# Fitting a helical minibinder to a SpoIIAA-like protein

An oily protein surface poses a problem of shape: burying it is favorable, but nonpolar contacts have little directionality to hold a partner in register. This site on the SpoIIAA-like protein from Jannaschia is such a surface, with methionines, branched side chains and aromatic rings bordered by polar groups. All structures and binding effects described here are computed, and none has been measured.

Target sequence: MTSSTIRRVATTNPQVYAFEIDGKVTSDDMEDMANVMNAAFDAHDSVDMLLIFRHFDGSEVGAGFDWASIKSRFRSLTNVGQYVVVGAPDSAADMIELMGKIIPVEAKTFEMAELDKAWTAVDARPV

Starting binder: MTEEERFYDRQHRRLRAAVIRAARRRGDPDSAAVARRLLRLMDEAPGTPDGWIVYFAFEMFED

This is the structural model for those sequences.
């Protein structure tokens, strides 16, 4: 069993789905996360997502369609209430917050030093 | 241009289109202004880790 760049973090709140990103994201990482989120939408009317970027070294490129194929496996994400990102560089954080103003999700960003505030924002703690 | 660069360029164009569609779907001037600012920031950081965080998020949430 090899290490995964995207690791699921179990939380105290069953409607909060948290992931840590540490390394270079692969197509398998994305597929695994998609499967988790699709099951989440089966289990809940509304969920929050928390992404914790401990180290992001870009994403694996493939034959040019891995990301598009992975996207097609995600169901509609209209049931996501909050999209919270921790540890993004300033430029990415700005873009995520602007994105949240034009799509139906409440986007929030925090620095890694503010991780506790991010957990508070989604009303959860890591298990 | 490498295969990796070609892949990133394609994803960048897809995400630009998605931002434009999202703003048009909302239809108000404030959303159009937000989209223009977002597109400018995306164009300044194409194919970087910063850009990938946004591409990843937008791919997940664009209907």
């Amino acid at each position: 069993m090899t290490s995964s760049t995207i690791r699921r973090v179990a939380t105290t709140n069953p409607q909060v789905y948290a992931f840590e990103i540490d390394g270079k994201v692969t197509s398998d990482d994305m597929e695994d996360m998609a499967n988790v989120m699709n099951a989440a939408f089966d289990a809940h009317d509304s969920v929050d997502m928390l992404l914790i970027f401990r180290h992001f070294d870009g994403s694996e490129v493939g034959a040019g369609f891995d990301w598009a194929s992975i996207k097609s496996r995600f169901r509609s994400l209209t049931n996501v209430g909050q999209y919270v990102v921790v540890g993004a560089p300033d430029s990415a954080a700005d873009m995520i917050e602007l994105m949240g103003k034009i799509i139906p999700v409440e986007a929030k960003t925090f620095e890694m030093a503010e991780l506790d505030k991010a957990w508070t924002a989604v009303d959860a703690r890591p298990v | 241009m490498t295969e990796e660069e070609r892949f990133y360029d394609r994803q960048h164009r897809r995400l630009r289109a998605a931002v434009i569609r999202a703003a048009r779907r909302r239809g108000d001037p404030d959303s159009a202004a937000v989209a223009r600012r977002l597109l400018r920031l995306m164009d300044e950081a194409p194919g970087t880790p910063d850009g990938w965080i946004v591409y990843f998020a937008f791919e997940m949430f664009e209907d």

The 63-residue binder has three helices. The first two meet the target's M95 to I102 stretch, the first also touches target V61 and W67, and the third lies against target F53, F56 and Y83. Each variant is made from the parent sequence, meaning the best design so far, and every replacement is in the binder.

## S31->A

S31, on helix 2, only grazes target I102. With alanine, predicted binding is about the same, and the parent sequence stays. The pose shifts and binder R26 gains a hydrogen bond to the target K101 backbone, but A31 remains peripheral.

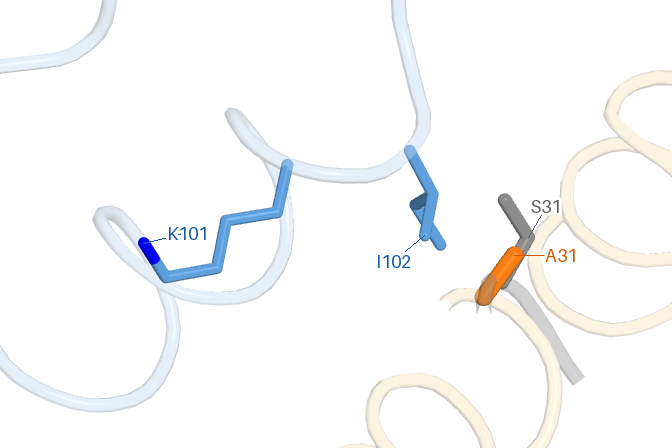
S31->A near target K101 and I102, with the old side chain gray, the new one orange and target residues blue. Dashes in these pictures mark polar contacts in a single prediction; the text counts only contacts that most of the models share.

## F58->K and F61->L

F58 on helix 3 contacts target M99 and I103, while F61 in the tail meets target L77, V80, Y83 and I103. This variant is predicted to bind worse and cannot be placed reliably. Burying lysine's charge is a likely cost, though losing the F61 ring may contribute.

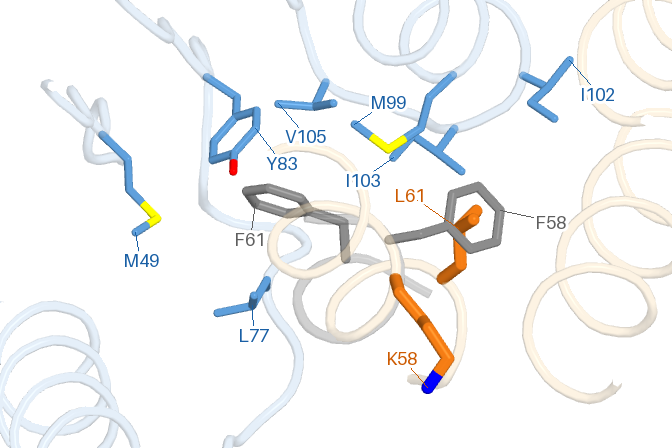
F58->K and F61->L laid onto the parent pose, near target L77, Y83, M99 and I103.

## E4->L and E59->R

E4 on helix 1 rests against target V61, and E59 in the tail brushes target K71. The pair is expected to make little difference and is not kept. In a shifted pose, L4 meets target G62 and R59 lies along target W67 and K71. Repulsion between arginine and lysine may offset the added packing.

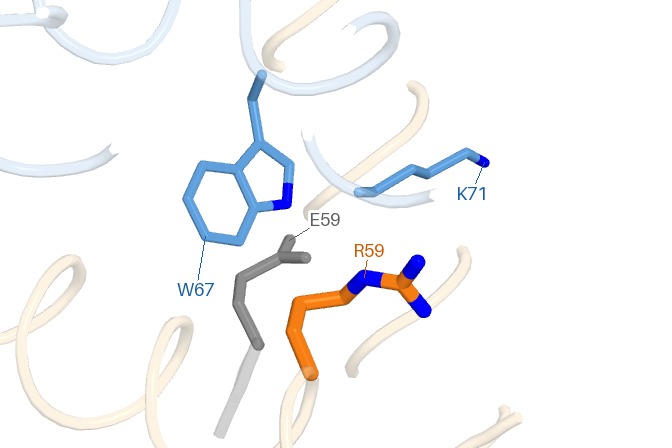
E59->R beside target W67 and K71.

## M42->Y and I53->Y

M42 on helix 2 touches target M95; I53 on helix 3 sits among target F53, F56, A88 and A92. Predicted binding hardly changes, so the parent sequence stands. Both tyrosines keep those partners and Y53 adds target P89, suggesting that the shifted pose accommodates the rings without profiting from them.

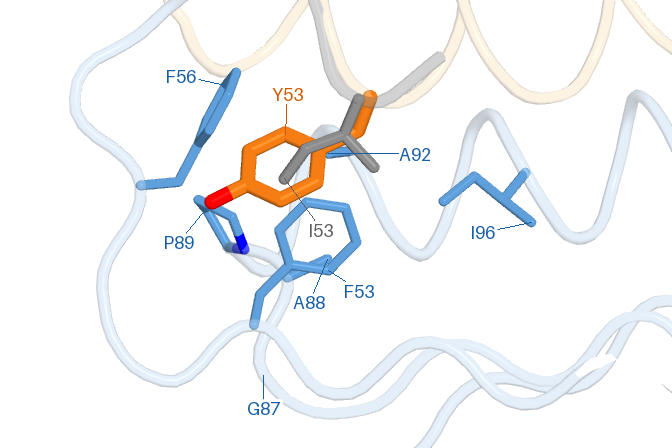
I53->Y among target F53, F56, A88, P89 and A92.

## R37->F and D50->G

R37 on helix 2 leans on target L98. D50, early in helix 3, contacts target P89 and hydrogen-bonds to target S91. Together the replacements are expected to hurt, and no dependable pose emerges. Glycine removes the hydrogen-bonding side chain and may loosen the helix, but its effect cannot be separated from that of F37.

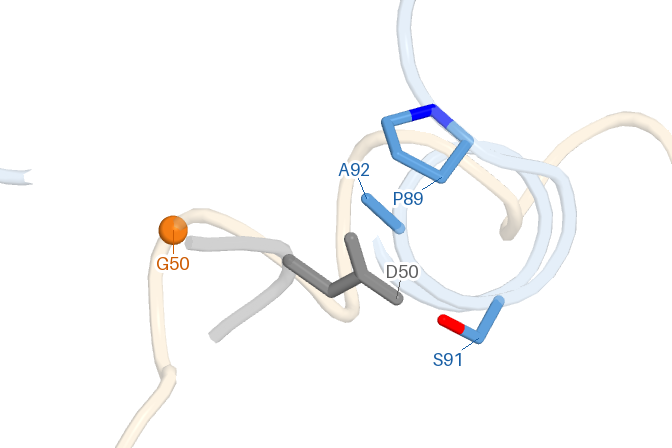
D50->G laid onto the parent pose, beside target P89, S91 and A92.

## Y8->W and A22->W

On helix 1, Y8 skims target S59 and A22 sits against target I102. The double tryptophan variant is predicted to bind worse. Each ring keeps the same partner, so the contacts do not explain the loss.

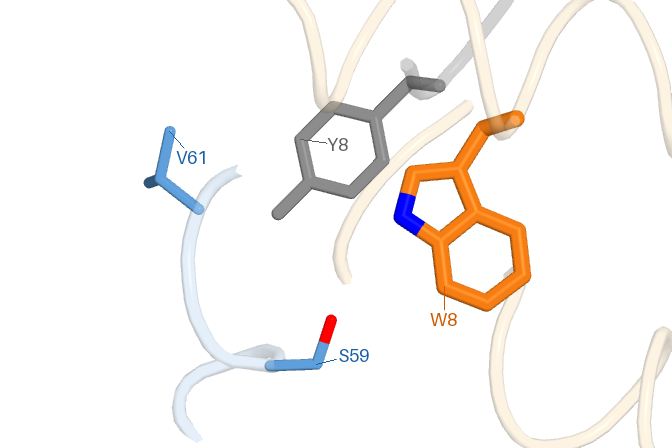
Y8->W near target S59 and V61.

## F58->E

Here F58, the ring against target M99 and I103, changes alone. Glutamate is expected to hurt, and the binder's placement becomes uncertain. A carboxylate would shed water here with no compensating charge from those residues. Taken with the lysine variant, this suggests that position 58 needs to be nonpolar.

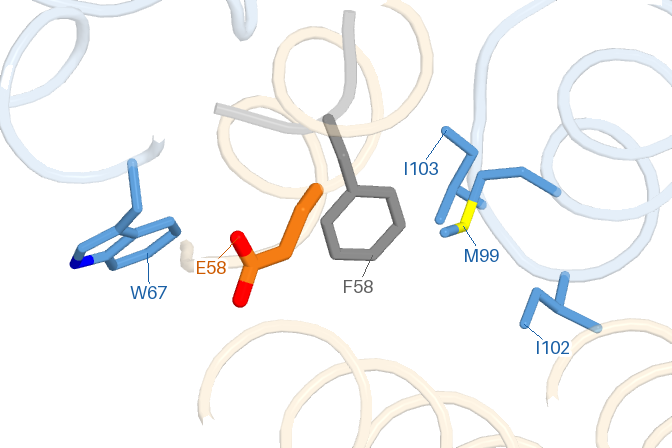
F58->E with target W67, M99, I102 and I103.

## R10->N, S31->E and I53->F

R10 on helix 1 has no consistent target partner, S31 grazes target I102, and I53 contacts target F53, F56, A88 and A92. The combination is predicted to bind worse. The pose moves, with N10 still unengaged and E31 just reaching target K101. Binder F53 keeps its aromatic neighbors but loses the alanines, so it may fit poorly, although the other replacements could share the blame.

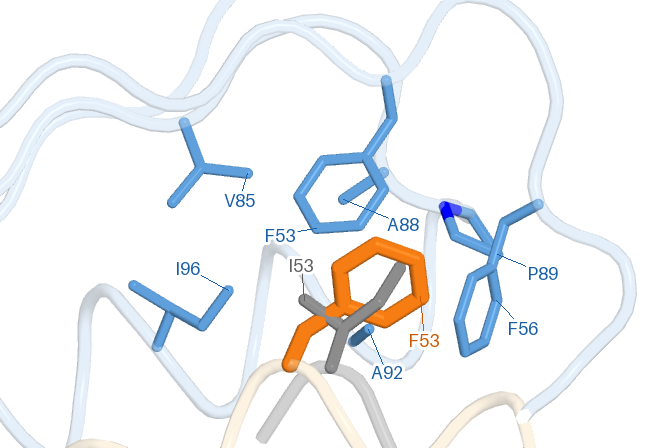
I53->F with target F53, F56, A88 and A92.

## Y8->T and W52->Y

Y8 lightly touches target S59, and W52 on helix 3 lies against target F56 and W67. Predicted binding is essentially unchanged, and neither replacement is kept. As the pose adjusts, T8 loses steady contact and Y52 only brushes target S59. The tryptophan's packing therefore seems dispensable.

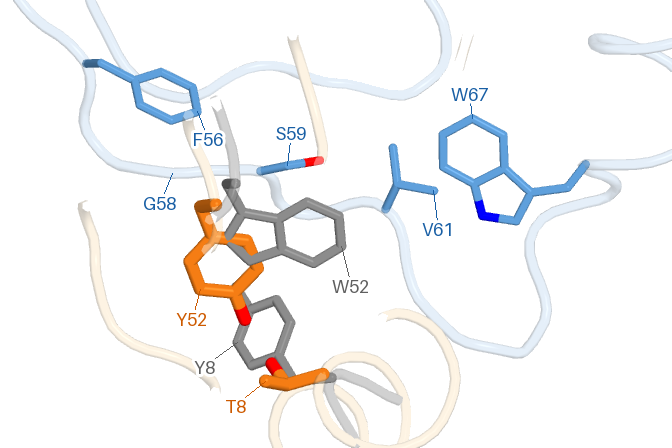
W52->Y and Y8->T near target F56, S59 and W67.

## R26->P

R26, late in helix 1, rests on target I102. With proline there, the design is predicted to bind far worse and has no reliable pose. Proline lacks the amide hydrogen a helix uses, so the damage probably extends beyond one lost contact to the binder's own structure.

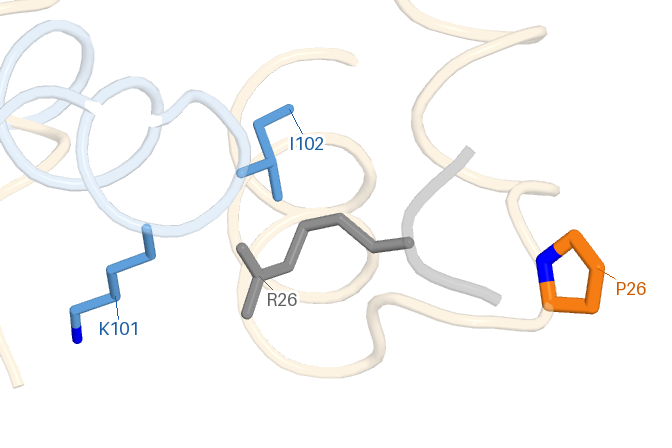
R26->P laid onto the parent pose, near target K101 and I102.

## F7->A, M60->P and F61->Y

F7 on helix 1 contacts target V61 and W67. In the tail, M60 meets target F74 and L77, and F61 meets target L77, V80, Y83 and I103. The net predicted effect is neutral, leaving the parent sequence in place. In a shifted pose, A7 scarcely reaches target V61, P60 keeps methionine's partners, and Y61 contacts target L77, I103 and V105. Losses at position 7 might cancel gains elsewhere.

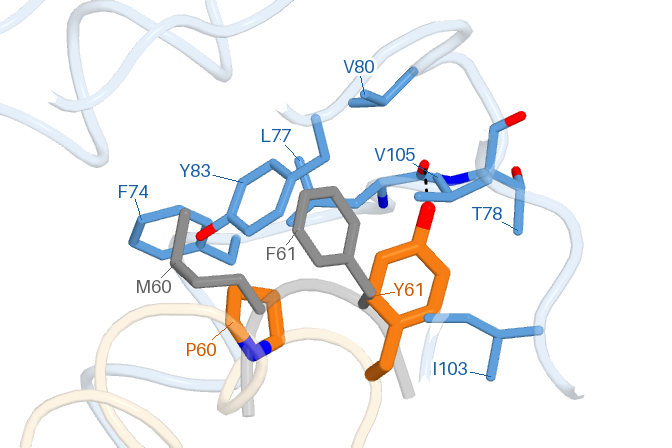
M60->P and F61->Y near target F74, L77, I103 and V105.

## I53->M and E59->K

I53 occupies the patch formed by target F53, F56, A88 and A92, while E59 grazes target K71. This variant is predicted to bind better and becomes the parent sequence. M53 adds target P89, and K59 lies on target W67. The pose shifts, bringing binder V19 to target M99 and binder F56 to target I6, while binder W52 trades target W67 for G58.

Y53 and R59 made similar contacts without predicted benefit, so these alone are an incomplete explanation. Flexible methionine may let the helix settle better, but neither replacement is tested alone.

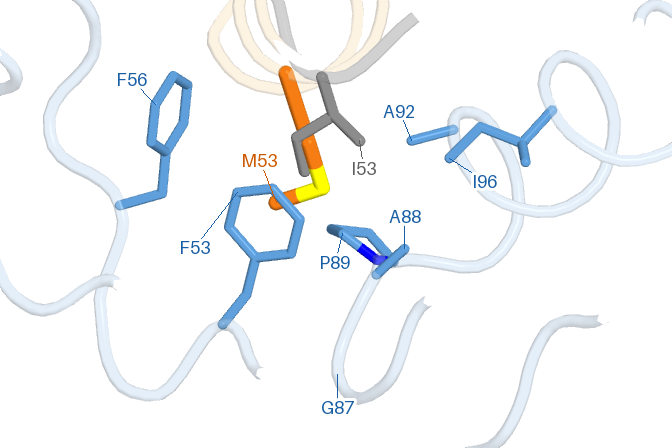
I53->M among target F53, F56, A88, P89 and A92.

## A35->V and K59->Y

A35 on helix 2 is in glancing contact with target I102, and K59 lies on target W67. Replacing both is expected to hurt. V35 engages target I102 more fully and Y59 retains target W67, but binder A22 loses target I102 and binder V19 loses target M99. Added bulk may be displacing helix 1.

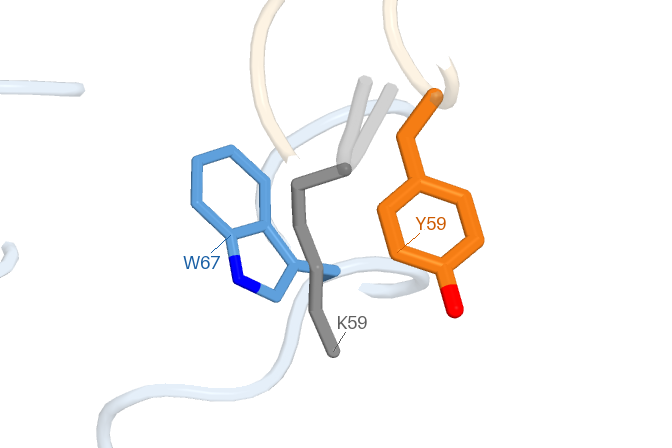
K59->Y beside target W67, with the parent binder laid onto the new pose.

## A57->V

A57 on helix 3 touches target Y83 and I96, and its backbone hydrogen-bonds to that tyrosine. Valine is expected to help, and it is carried forward. It preserves these interactions and also reaches F53 and V85 on the target's strands. This single replacement earns the credit, probably because its extra methyl groups fill nonpolar space that alanine leaves empty.

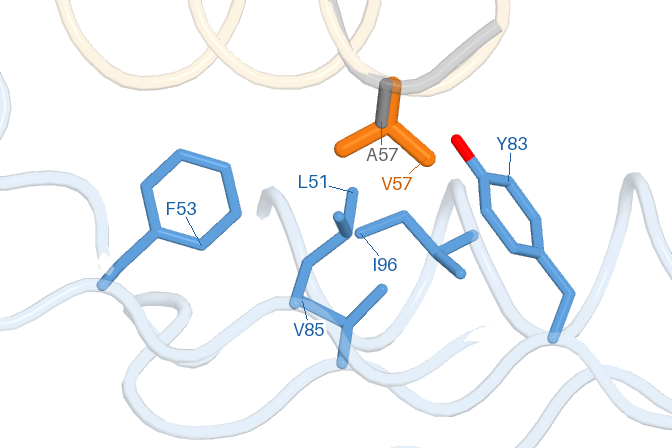
A57->V among target F53, Y83, V85 and I96.

## A45->N, M60->P and F61->Y

A45, in the loop before helix 3, brushes target M95. In the current parent sequence, M60 contacts target M49, W67, F74 and Y83, and F61 contacts target L77, Y83, I103 and V105. The variant is predicted to bind better, and all three replacements are kept.

N45 settles against target M95, and P60 against target W67 and F74. Y61 exchanges target L77 for F74 and R75 and hydrogen-bonds to the F74 backbone. Binder E62 gains a salt bridge to target K71, although binder R14 and K59 also approach that positive charge, and K59 leaves target W67. The new polar links plausibly secure the tail. The same tail replacements were neutral alongside F7->A in the starting sequence, so any benefit seems to depend on context.

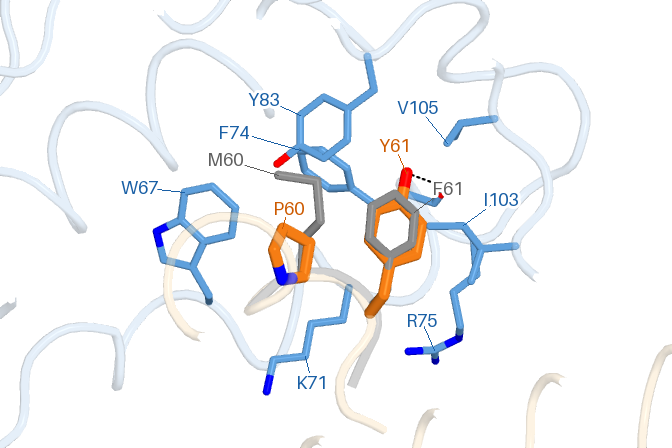
M60->P and F61->Y among target W67, K71, F74, R75 and Y83.

## A22->L, V34->S and E62->L

A22 touches target I102, V34 on helix 2 sits against target L98, K101 and I102, and E62 pairs with target K71. These replacements are expected to hurt greatly. L22 moves to target I103, S34 only skims valine's partners, and L62 has no lasting contact. Lost nonpolar packing, the missing salt bridge and crowding at position 22 could all contribute.

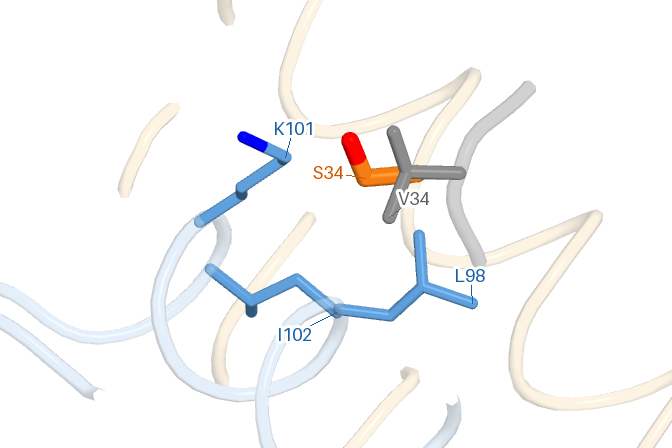
V34->S facing target L98, K101 and I102.

## V54->F

V54 on helix 3 fits against target A92 and M95. The phenylalanine variant is predicted to bind worse. Its ring finds no steady partner and the pose shifts, breaking the salt bridge from binder E4 to target K24 and the hydrogen bond from binder Y8 to the target S59 backbone. The ring is probably too large for the space.

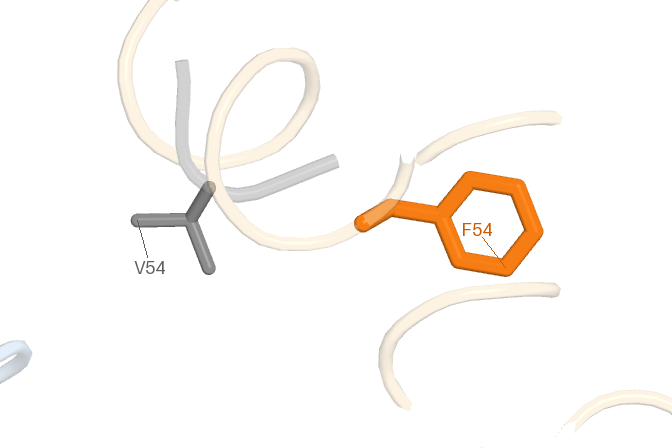
V54->F with the parent binder laid onto the new pose and no target residue close enough to draw.

## The resulting design

The best design carries A45->N, I53->M, A57->V, E59->K, M60->P and F61->Y. It is predicted to bind far better than the starting binder, with a confidently modelled interface.

Final sequence: MTEEERFYDRQHRRLRAAVIRAARRRGDPDSAAVARRLLRLMDENPGTPDGWMVYFVFKPYED

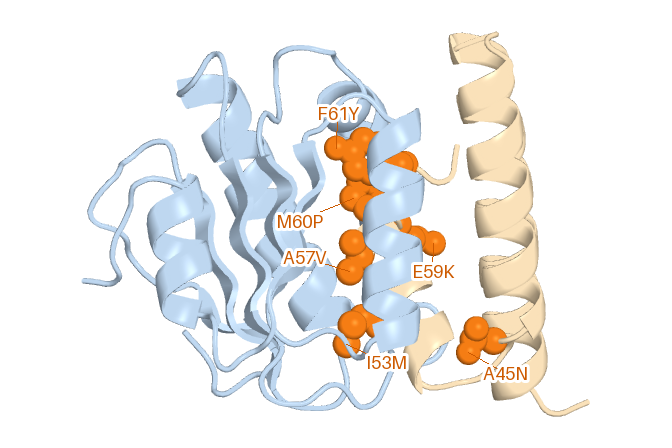
The final complex, with the target pale blue, the binder pale orange and the changed side chains as orange spheres.

## What this target wants from a binder

The predictions favor a nonpolar helix 3 with carefully sized side chains: methionine at 53 beside target F53 and F56, compact valine at 54, valine at 57 against the target's strands, and phenylalanine at 58 against target M99 and I103. Binder F56 is also extensively engaged, though never varied. Alongside, binder A22, V34, L38, L41 and M42 cover the target helix from M95 to I102.

In the tail, the favored combination is proline at 60, a tyrosine at 61 that hydrogen-bonds to the target F74 backbone, and acidic residues at 62 and 63 facing target K71.

Single replacements argue against an acid at 58, a large ring at 54 and proline at 26 in helix 1. Less directly, combined replacements caution against lysine at 58, bulk at 22, a small polar residue at 34, and losing the polar contacts of binder D50 or E62.